Side-chain substitutions in a minibinder against a DM2 domain-containing protein

The target was a DM2 domain-containing protein from Marchantiales, or possibly one domain of it: MVLPAVKAAAAAAAKAAKKAAPKVPKAPGAVGSHGLTKAFTVSPALKKFVGTAEISRTETMKKLWAYIKDKNLQDPMAKREIVCDETLKQLFPEKERINFLEIPRLLSAHFPKKGQS

Starting minibinder: PSPREEDNAVYLLMLQIAMVQDNPGSLDLKRAGRRSIRRVKRRFPHSVRVQALADFLERVINQ

The two are predicted to dock like this:
């Protein structure tokens, strides 16, 4: 019975230290079951982008950011700006460029409003 | 502030952390991060999630 007792003691000490200033955790909200982690049925355009009919806002943001990095869509002179390629224009119609501050609002348009359906 | 506004703030802070970490030399992103930290700490003074993410972003900026 070596593992349980040793792990329990180490976990308690590490938890106290973790509050001080961890590196990038997978998110302070990894424990919370909120609207950001709940999967919703999304618009047809977002479904095409992420490849599934249901996805959460947090998972969508992760996929979007991974896509932006993979395709080098950040403006090298203005890292806050994303230059939309043909794929992103399907998500964000008539947008040649977007500021990252707009992304939560623009993505929210692809999720159900106020109600969960 | 509404629960939706709080969720949007959390969502934005998570994105800003990732962007600053992936672009550590970008003063533009760091300045935008500092503005967001100030704004969200004022607007969500009692949100444990927002405060924790804002503090984390500040540490990432100051790396």
């Amino acid at each position: 019975m070596v593992l349980p007792a040793v792990k329990a003691a180490a976990a308690a000490a590490a938890k106290a230290a973790k509050k001080a200033a961890p590196k990038v955790p997978k998110a302070p909200g990894a424990v919370g079951s909120h609207g950001l982690t709940k999967a919703f049925t999304v618009s047809p355009a977002l479904k095409k982008f992420v490849g599934t009919a249901e996805i959460s806002r947090t998972e969508t943001m992760k996929k979007l950011w991974a896509y932006i990095k993979d395709k080098n869509l950040q403006d090298p002179m203005a890292k806050r700006e994303i230059v939309c390629d043909e794929t992103l224009k399907q998500l964000f119609p008539e947008k040649e460029r977007i500021n990252f501050l707009e992304i939560p609002r623009l993505l929210s348009a692809h999720f159900p409003k106020k109600g969960q359906s | 502030p509404s629960p939706r506004e709080e969720d949007n703030a959390v969502y934005l802070l998570m994105l800003q952390i990732a962007m600053v970490q992936d672009n550590p030399g970008s003063l533009d992103l760091k300045r935008a991060g500092r503005r967001s930290i100030r704004r969200v700490k004022r607007r969500f003074p009692h949100s444990v999630r927002v405060q924790a993410l804002a503090d984390f972003l500040e540490r990432v900026i100051n790396q």

All structures and outcomes here were computed, and none was measured in an experiment.

1. The first candidate combined Val48→Thr, Arg49→Lys and Phe56→Tyr in binder helix 3. Val48 had no stable contact, Arg49 grazed target Leu36, and Phe56 lay against target Pro22 and Val24. It ranked better and became the current lead. The binder shifted, bringing Thr48 to target Lys23 and Tyr56 to target Ala12, while Lys49 had no lasting partner. New packing against the target's alanine-rich N-terminal stretch may have helped, but no single substitution could be credited.

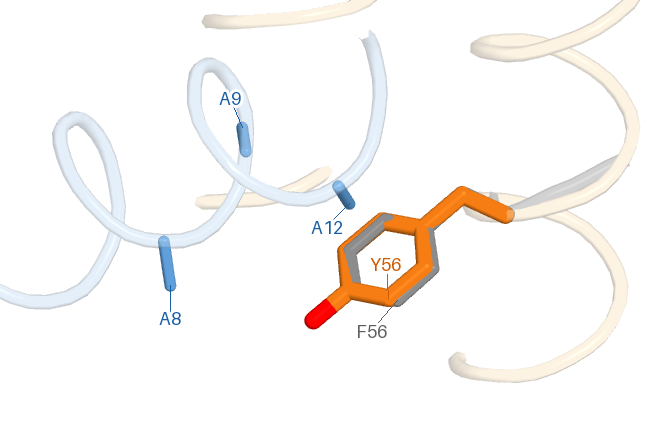
Phe56→Tyr near target Ala8, Ala9 and Ala12, with the previous binder overlaid on the new pose, the old side chain gray, the new one orange and target residues blue. Throughout, dashed lines are the polar contacts of just the one model drawn; some don't hold up in repeat predictions, and the text doesn't count them.

2. Pro3→Arg and Ser36→Thr changed a helix 1 proline without stable contacts and a helix 2 serine that brushed target Leu101. Predicted affinity was higher, and both were carried forward. Neither new side chain engaged the target steadily, and another shift removed packing against target Ala5, Ala13 and Ala16. The contacts did not explain this gain.

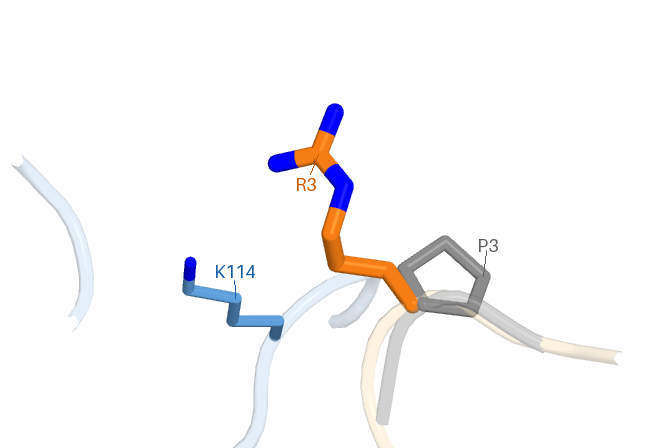
Pro3→Arg near target Lys114, with the previous binder overlaid on the new pose.

3. Tyr11→Ala trimmed a helix 1 residue that had touched target Arg57, Met61 and Pro104 and hydrogen-bonded to the Arg57 backbone. This candidate ranked far better and became the current lead. Ala11 nestled against target Arg57, Thr58 and Met61. In the adjusted pose, binder Asp7 reached target Thr37 and binder Asn8 hydrogen-bonded to target Arg57. Removing the bulky ring probably let the helix settle where neighboring side chains could contribute.

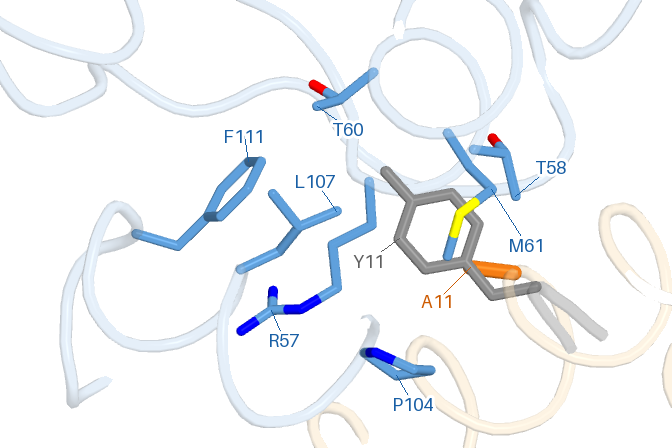
Tyr11→Ala among target Arg57, Thr58, Met61 and Pro104.

4. Leu29→Gln replaced a helix 2 leucine resting on target Lys79, Arg80 and Phe100. Predicted affinity was far lower, so leucine stayed. The binder could no longer be placed reliably. A polar amide was probably a poor match for the aromatic ring and the hydrocarbon stems of lysine and arginine.

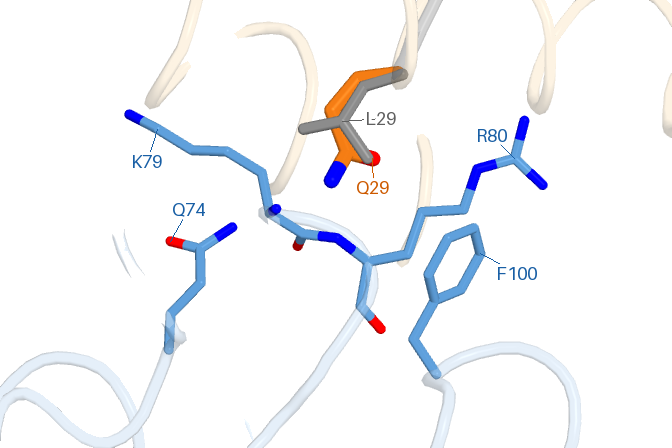
Leu29→Gln overlaid on the earlier pose, beside target Lys79, Arg80 and Phe100.

5. Ala32→Arg lengthened another helix 2 residue that touched target Phe100. It was predicted to be highly damaging and was dropped. The binder adopted a different pose, with Arg32 only skimming target Ser33, His34 and Leu36. A long, charged side chain probably could not fit where a methyl group had met the ring.

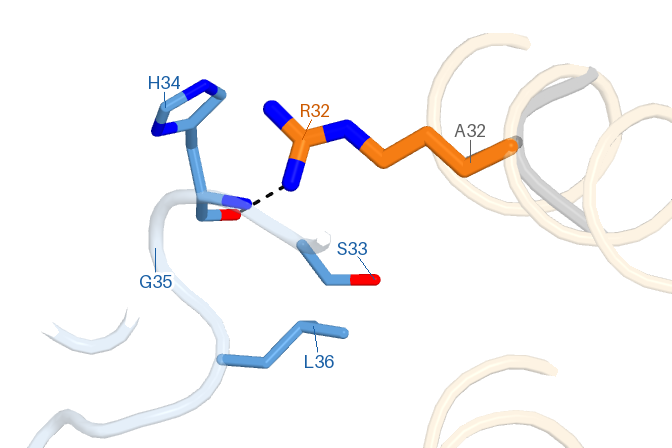
Ala32→Arg near target Ser33, His34 and Leu36, with the previous binder overlaid on the new pose.

6. Ala11→Ser added a hydroxyl where the binder met target Arg57, Thr58 and Met61. The candidate ranked far worse than the current lead. Ser11 touched target Pro104 instead, and the shifted binder lost the contacts that Asp7 and Asn8 had gained with alanine. Small size was apparently insufficient: this site seemed to favor a nonpolar group too, perhaps because burying an unpaired hydroxyl is costly.

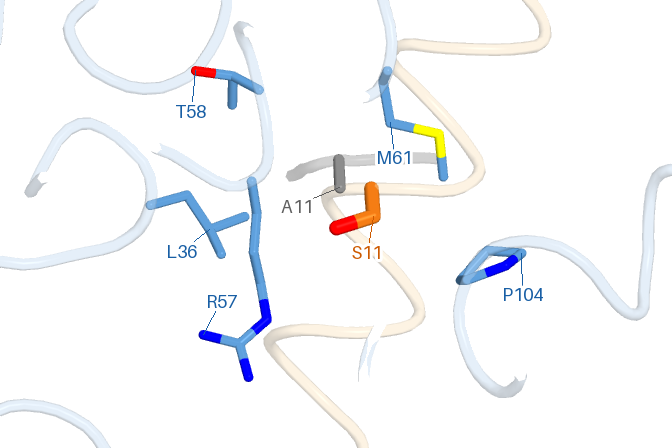
Ala11→Ser among target Arg57, Thr58, Met61 and Pro104.

7. Arg4→Trp, Ala11→Phe and Leu12→Met came together in helix 1. Arg4 had hydrogen-bonded to the backbone of target Pro112, near the like-charged target Arg57. Ala11 had met target Arg57, Thr58 and Met61, and Leu12 had covered target Phe100, Leu101 and Pro104. Predicted affinity was much lower, and none was kept. Trp4 grazed target Ser117, Met12 retained leucine's partners, and Phe11 touched much the same residues as the original tyrosine. A ring at position 11 may again have displaced the helix, although its effect was not isolated.

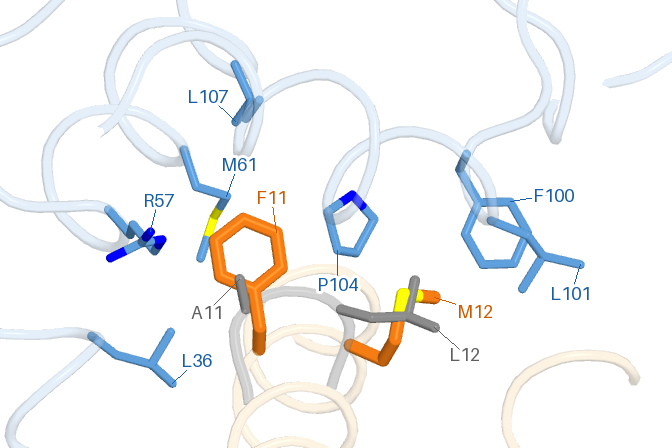
Ala11→Phe and Leu12→Met with target Arg57, Met61, Phe100 and Pro104.

8. Met19→Trp enlarged a helix 1 residue lying against target Trp65 and Phe100. It ranked far worse and was discarded. No dependable pose emerged. Flexible methionine could probably adapt to the two aromatic rings in a way that bulky, rigid tryptophan could not.

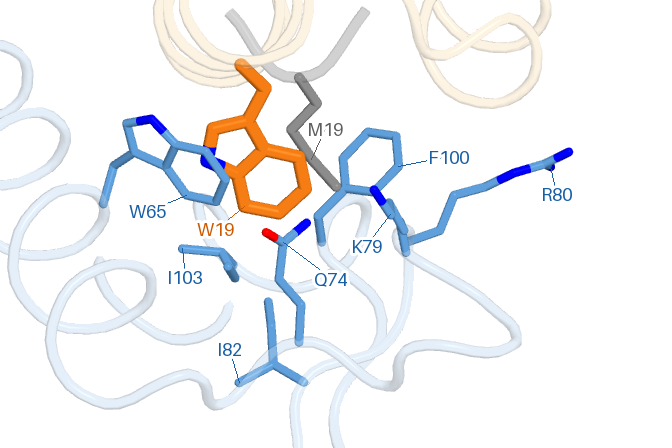
Met19→Trp near target Trp65, Ile82 and Phe100.

9. Asp7→Gly, Ala52→Ser and Tyr56→Lys altered an aspartate touching target Thr37 and two helix 3 residues that brushed target Ala20. Together they were predicted to be damaging, leaving the current lead unchanged. Gly7 skimmed target Arg57 and Thr58, the other two lacked stable partners, and binder Met14 and Lys49 lost contacts with target Leu36. Glycine may have loosened helix 1, though the causes could not be separated.

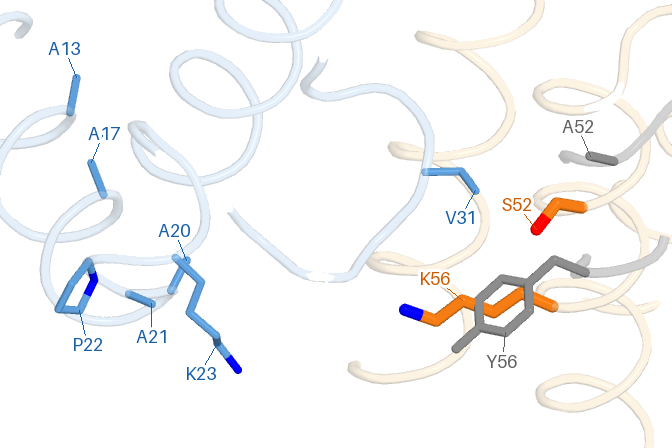
Tyr56→Lys and Ala52→Ser near target Ala17, Ala20 and Pro22.

10. Leu29→Ala shortened the binder side chain that met target Lys79, Arg80 and Phe100. Predicted affinity was far lower, and leucine was retained. The binder took a different pose in which Ala29 had no lasting contact. Together with the glutamine result, this suggested that the position needed reach as well as hydrophobicity.

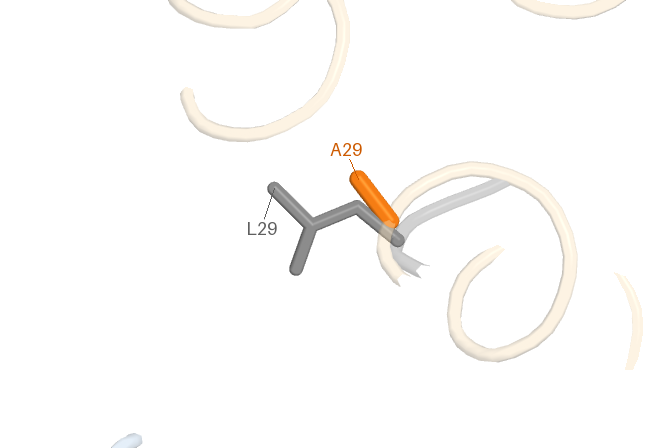
Leu29→Ala, with the previous binder overlaid on the new pose.

11. Met14→Phe, Asp22→Tyr and Leu53→Phe introduced aromatic rings into helices 1 and 3. Met14 had touched target Ser33, Leu36 and Thr58, Asp22 had formed a hydrogen bond to target Trp65 and a salt bridge with target Lys69, and Leu53 had no regular partner. The candidate ranked far worse and was set aside. Phe14 met target Thr58, Met61 and Lys62, Tyr22 lay against target Trp65 and Lys69, and Phe53 reached target Leu36. This packing perhaps failed to offset the lost polar bonds and the separation of binder Leu12 from target Phe100.

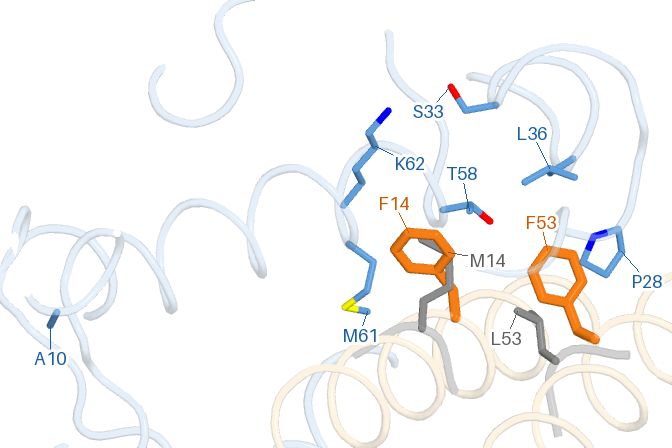
Met14→Phe and Leu53→Phe with target Leu36, Thr58, Met61 and Lys62.

12. Asp7→Trp, Val10→Ser and Gln21→Leu all fell in helix 1. Asp7 and Val10 had shared target Thr37, Val10 also touched target Thr58, and Gln21 had no stable contact. The combination was predicted to be severely damaging and was not kept. Trp7 leaned on target Arg57, while Ser10 and Leu21 lacked steady partners. Binder Asn8 lost its hydrogen bonds to target Arg57 and Ser108, suggesting that the helix had moved off a favorable seat.

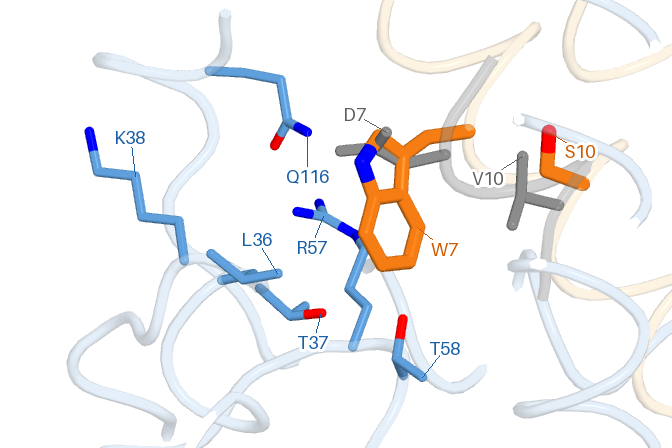
Asp7→Trp and Val10→Ser near target Thr37, Arg57 and Thr58.

13. Met19→Leu and Leu29→Met exchanged two hydrophobic binder residues that both touched target Phe100. The first also met target Trp65, and the second target Lys79 and Arg80. Predicted affinity was far below that of the current lead. The binder had no reliable placement, suggesting that side-chain shape mattered at one or both positions even when hydrophobicity was preserved.

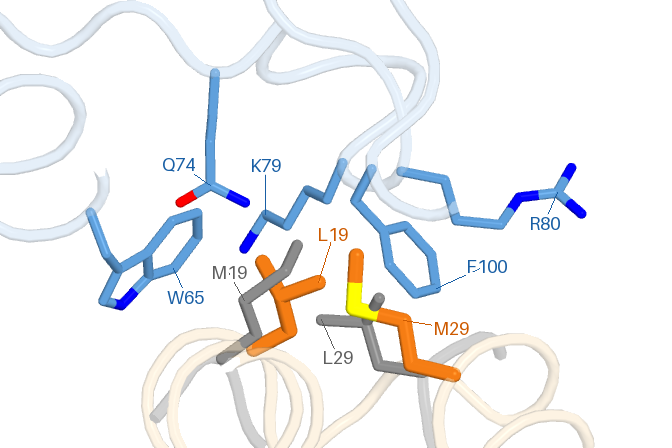
Leu29→Met and Met19→Leu among target Trp65, Lys79, Arg80 and Phe100.

14. Gln21→Ile, Leu29→Trp and Arg59→Phe were tried together. Gln21 had no lasting partner, Leu29 rested on target Lys79, Arg80 and Phe100, and Arg59 in helix 3 grazed target Ala20. This candidate ranked far worse and was dropped. Its pose was too uncertain to assign contacts. Tryptophan may have overfilled the space suited to leucine, although the other substitutions could have contributed.

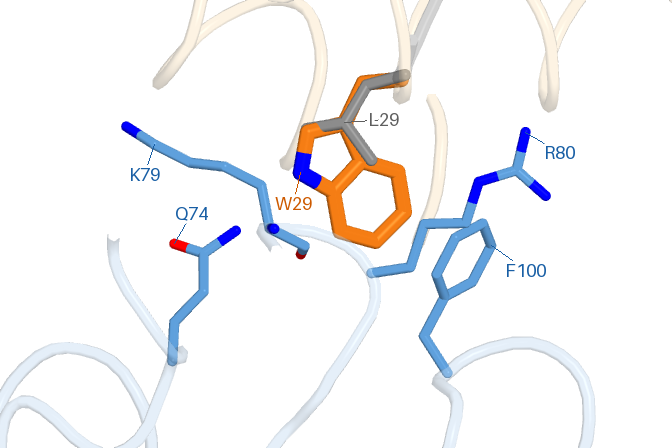
Leu29→Trp overlaid on the earlier pose, beside target Lys79, Arg80 and Phe100.

15. Asp7→Glu and Met14→Asp changed the binder aspartate beside target Thr37 and the methionine against target Ser33, Leu36 and Thr58. Predicted affinity was lower, so neither was adopted. Glu7 formed a salt bridge with target Arg57, but Asp14 only brushed target Thr58. Losing methionine's nonpolar packing plausibly cost more than the new charge pair supplied.

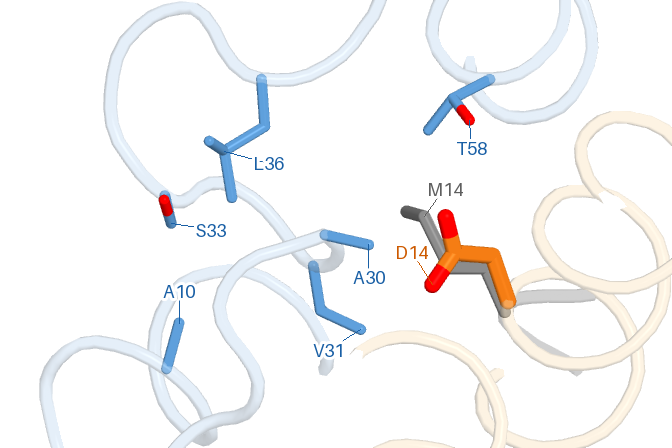
Met14→Asp near target Ser33, Leu36 and Thr58.

16. Tyr56→Phe removed the hydroxyl from a helix 3 residue in light contact with target Ala20. It was predicted to be tolerated, ranking about the same, and the current lead kept tyrosine. Phe56 rested on target Pro28. The hydroxyl apparently mattered little in this setting.

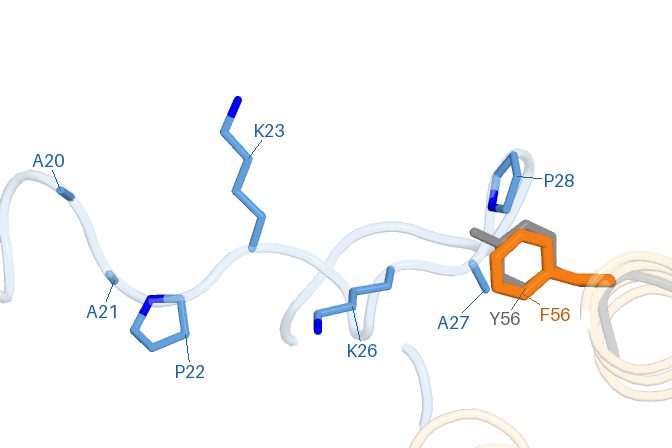
Tyr56→Phe near target Ala20, Pro22 and Pro28.

17. Arg3→Asp and Leu15→Val altered helix 1, where Arg3 skimmed target Lys38 and Leu15 sat against target Met61, Trp65 and Phe100. The pair ranked far worse and was discarded. In a different pose, Asp3 lacked stable contacts and Val15 touched target Arg57 and Met61. Valine, shorter and less suited to helices, may have failed to reach the aromatic rings, though the charge reversal could also have mattered.

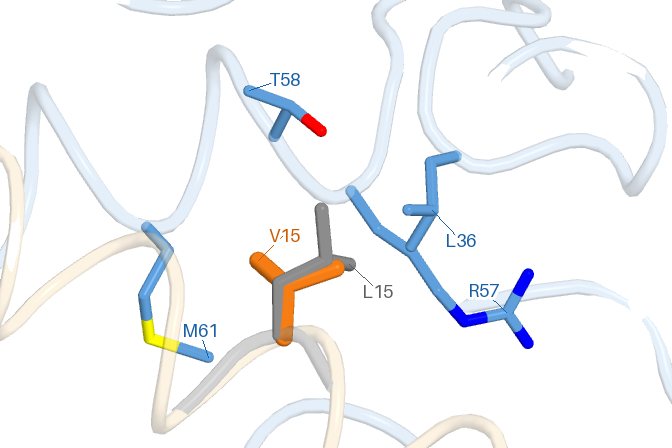
Leu15→Val near target Arg57, Thr58 and Met61, with the previous binder overlaid on the new pose.

The best design overall was candidate 3, carrying Pro3→Arg, Tyr11→Ala, Ser36→Thr, Val48→Thr, Arg49→Lys and Phe56→Tyr. It ranked far better than the start, with a confidently predicted interface.

Final sequence: PSRREEDNAVALLMLQIAMVQDNPGSLDLKRAGRRTIRRVKRRFPHSTKVQALADYLERVINQ

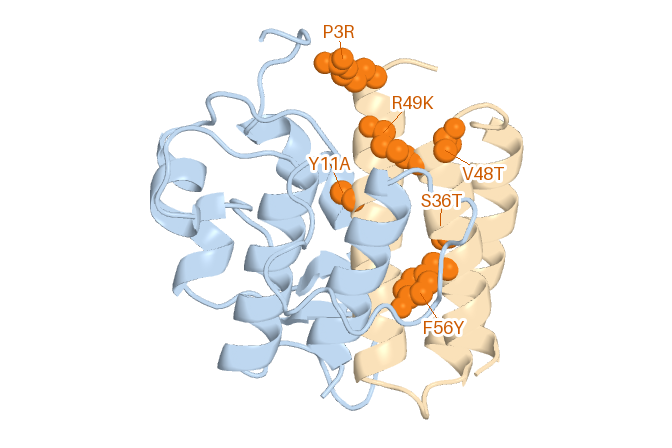
The whole final complex, with the target pale blue, the binder pale orange and side chains that differ from the start as orange spheres.

Against this target, the predictions favored closely fitted nonpolar side chains on binder helices 1 and 2. At position 11, facing target Arg57, Thr58 and Met61, alanine was strongly preferred to tyrosine or serine. Around target Phe100, single substitutions supported flexible methionine at 19, leucine at 29 and small alanine at 32. Binder Leu12 and Leu15 completed this patch, but were changed only in combinations.

With less certainty, the predictions favored keeping the packing of binder Val10 and Met14, the hydrogen bonds from binder Asn8 to target Arg57 and Ser108, and acidic binder Asp22 beside target Trp65 and Lys69. Binder position 56 accepted either tyrosine or phenylalanine. The predictions disfavored extra bulk at binder positions 11, 19 and 32, polar groups at 11 and 29, and shortening Leu29.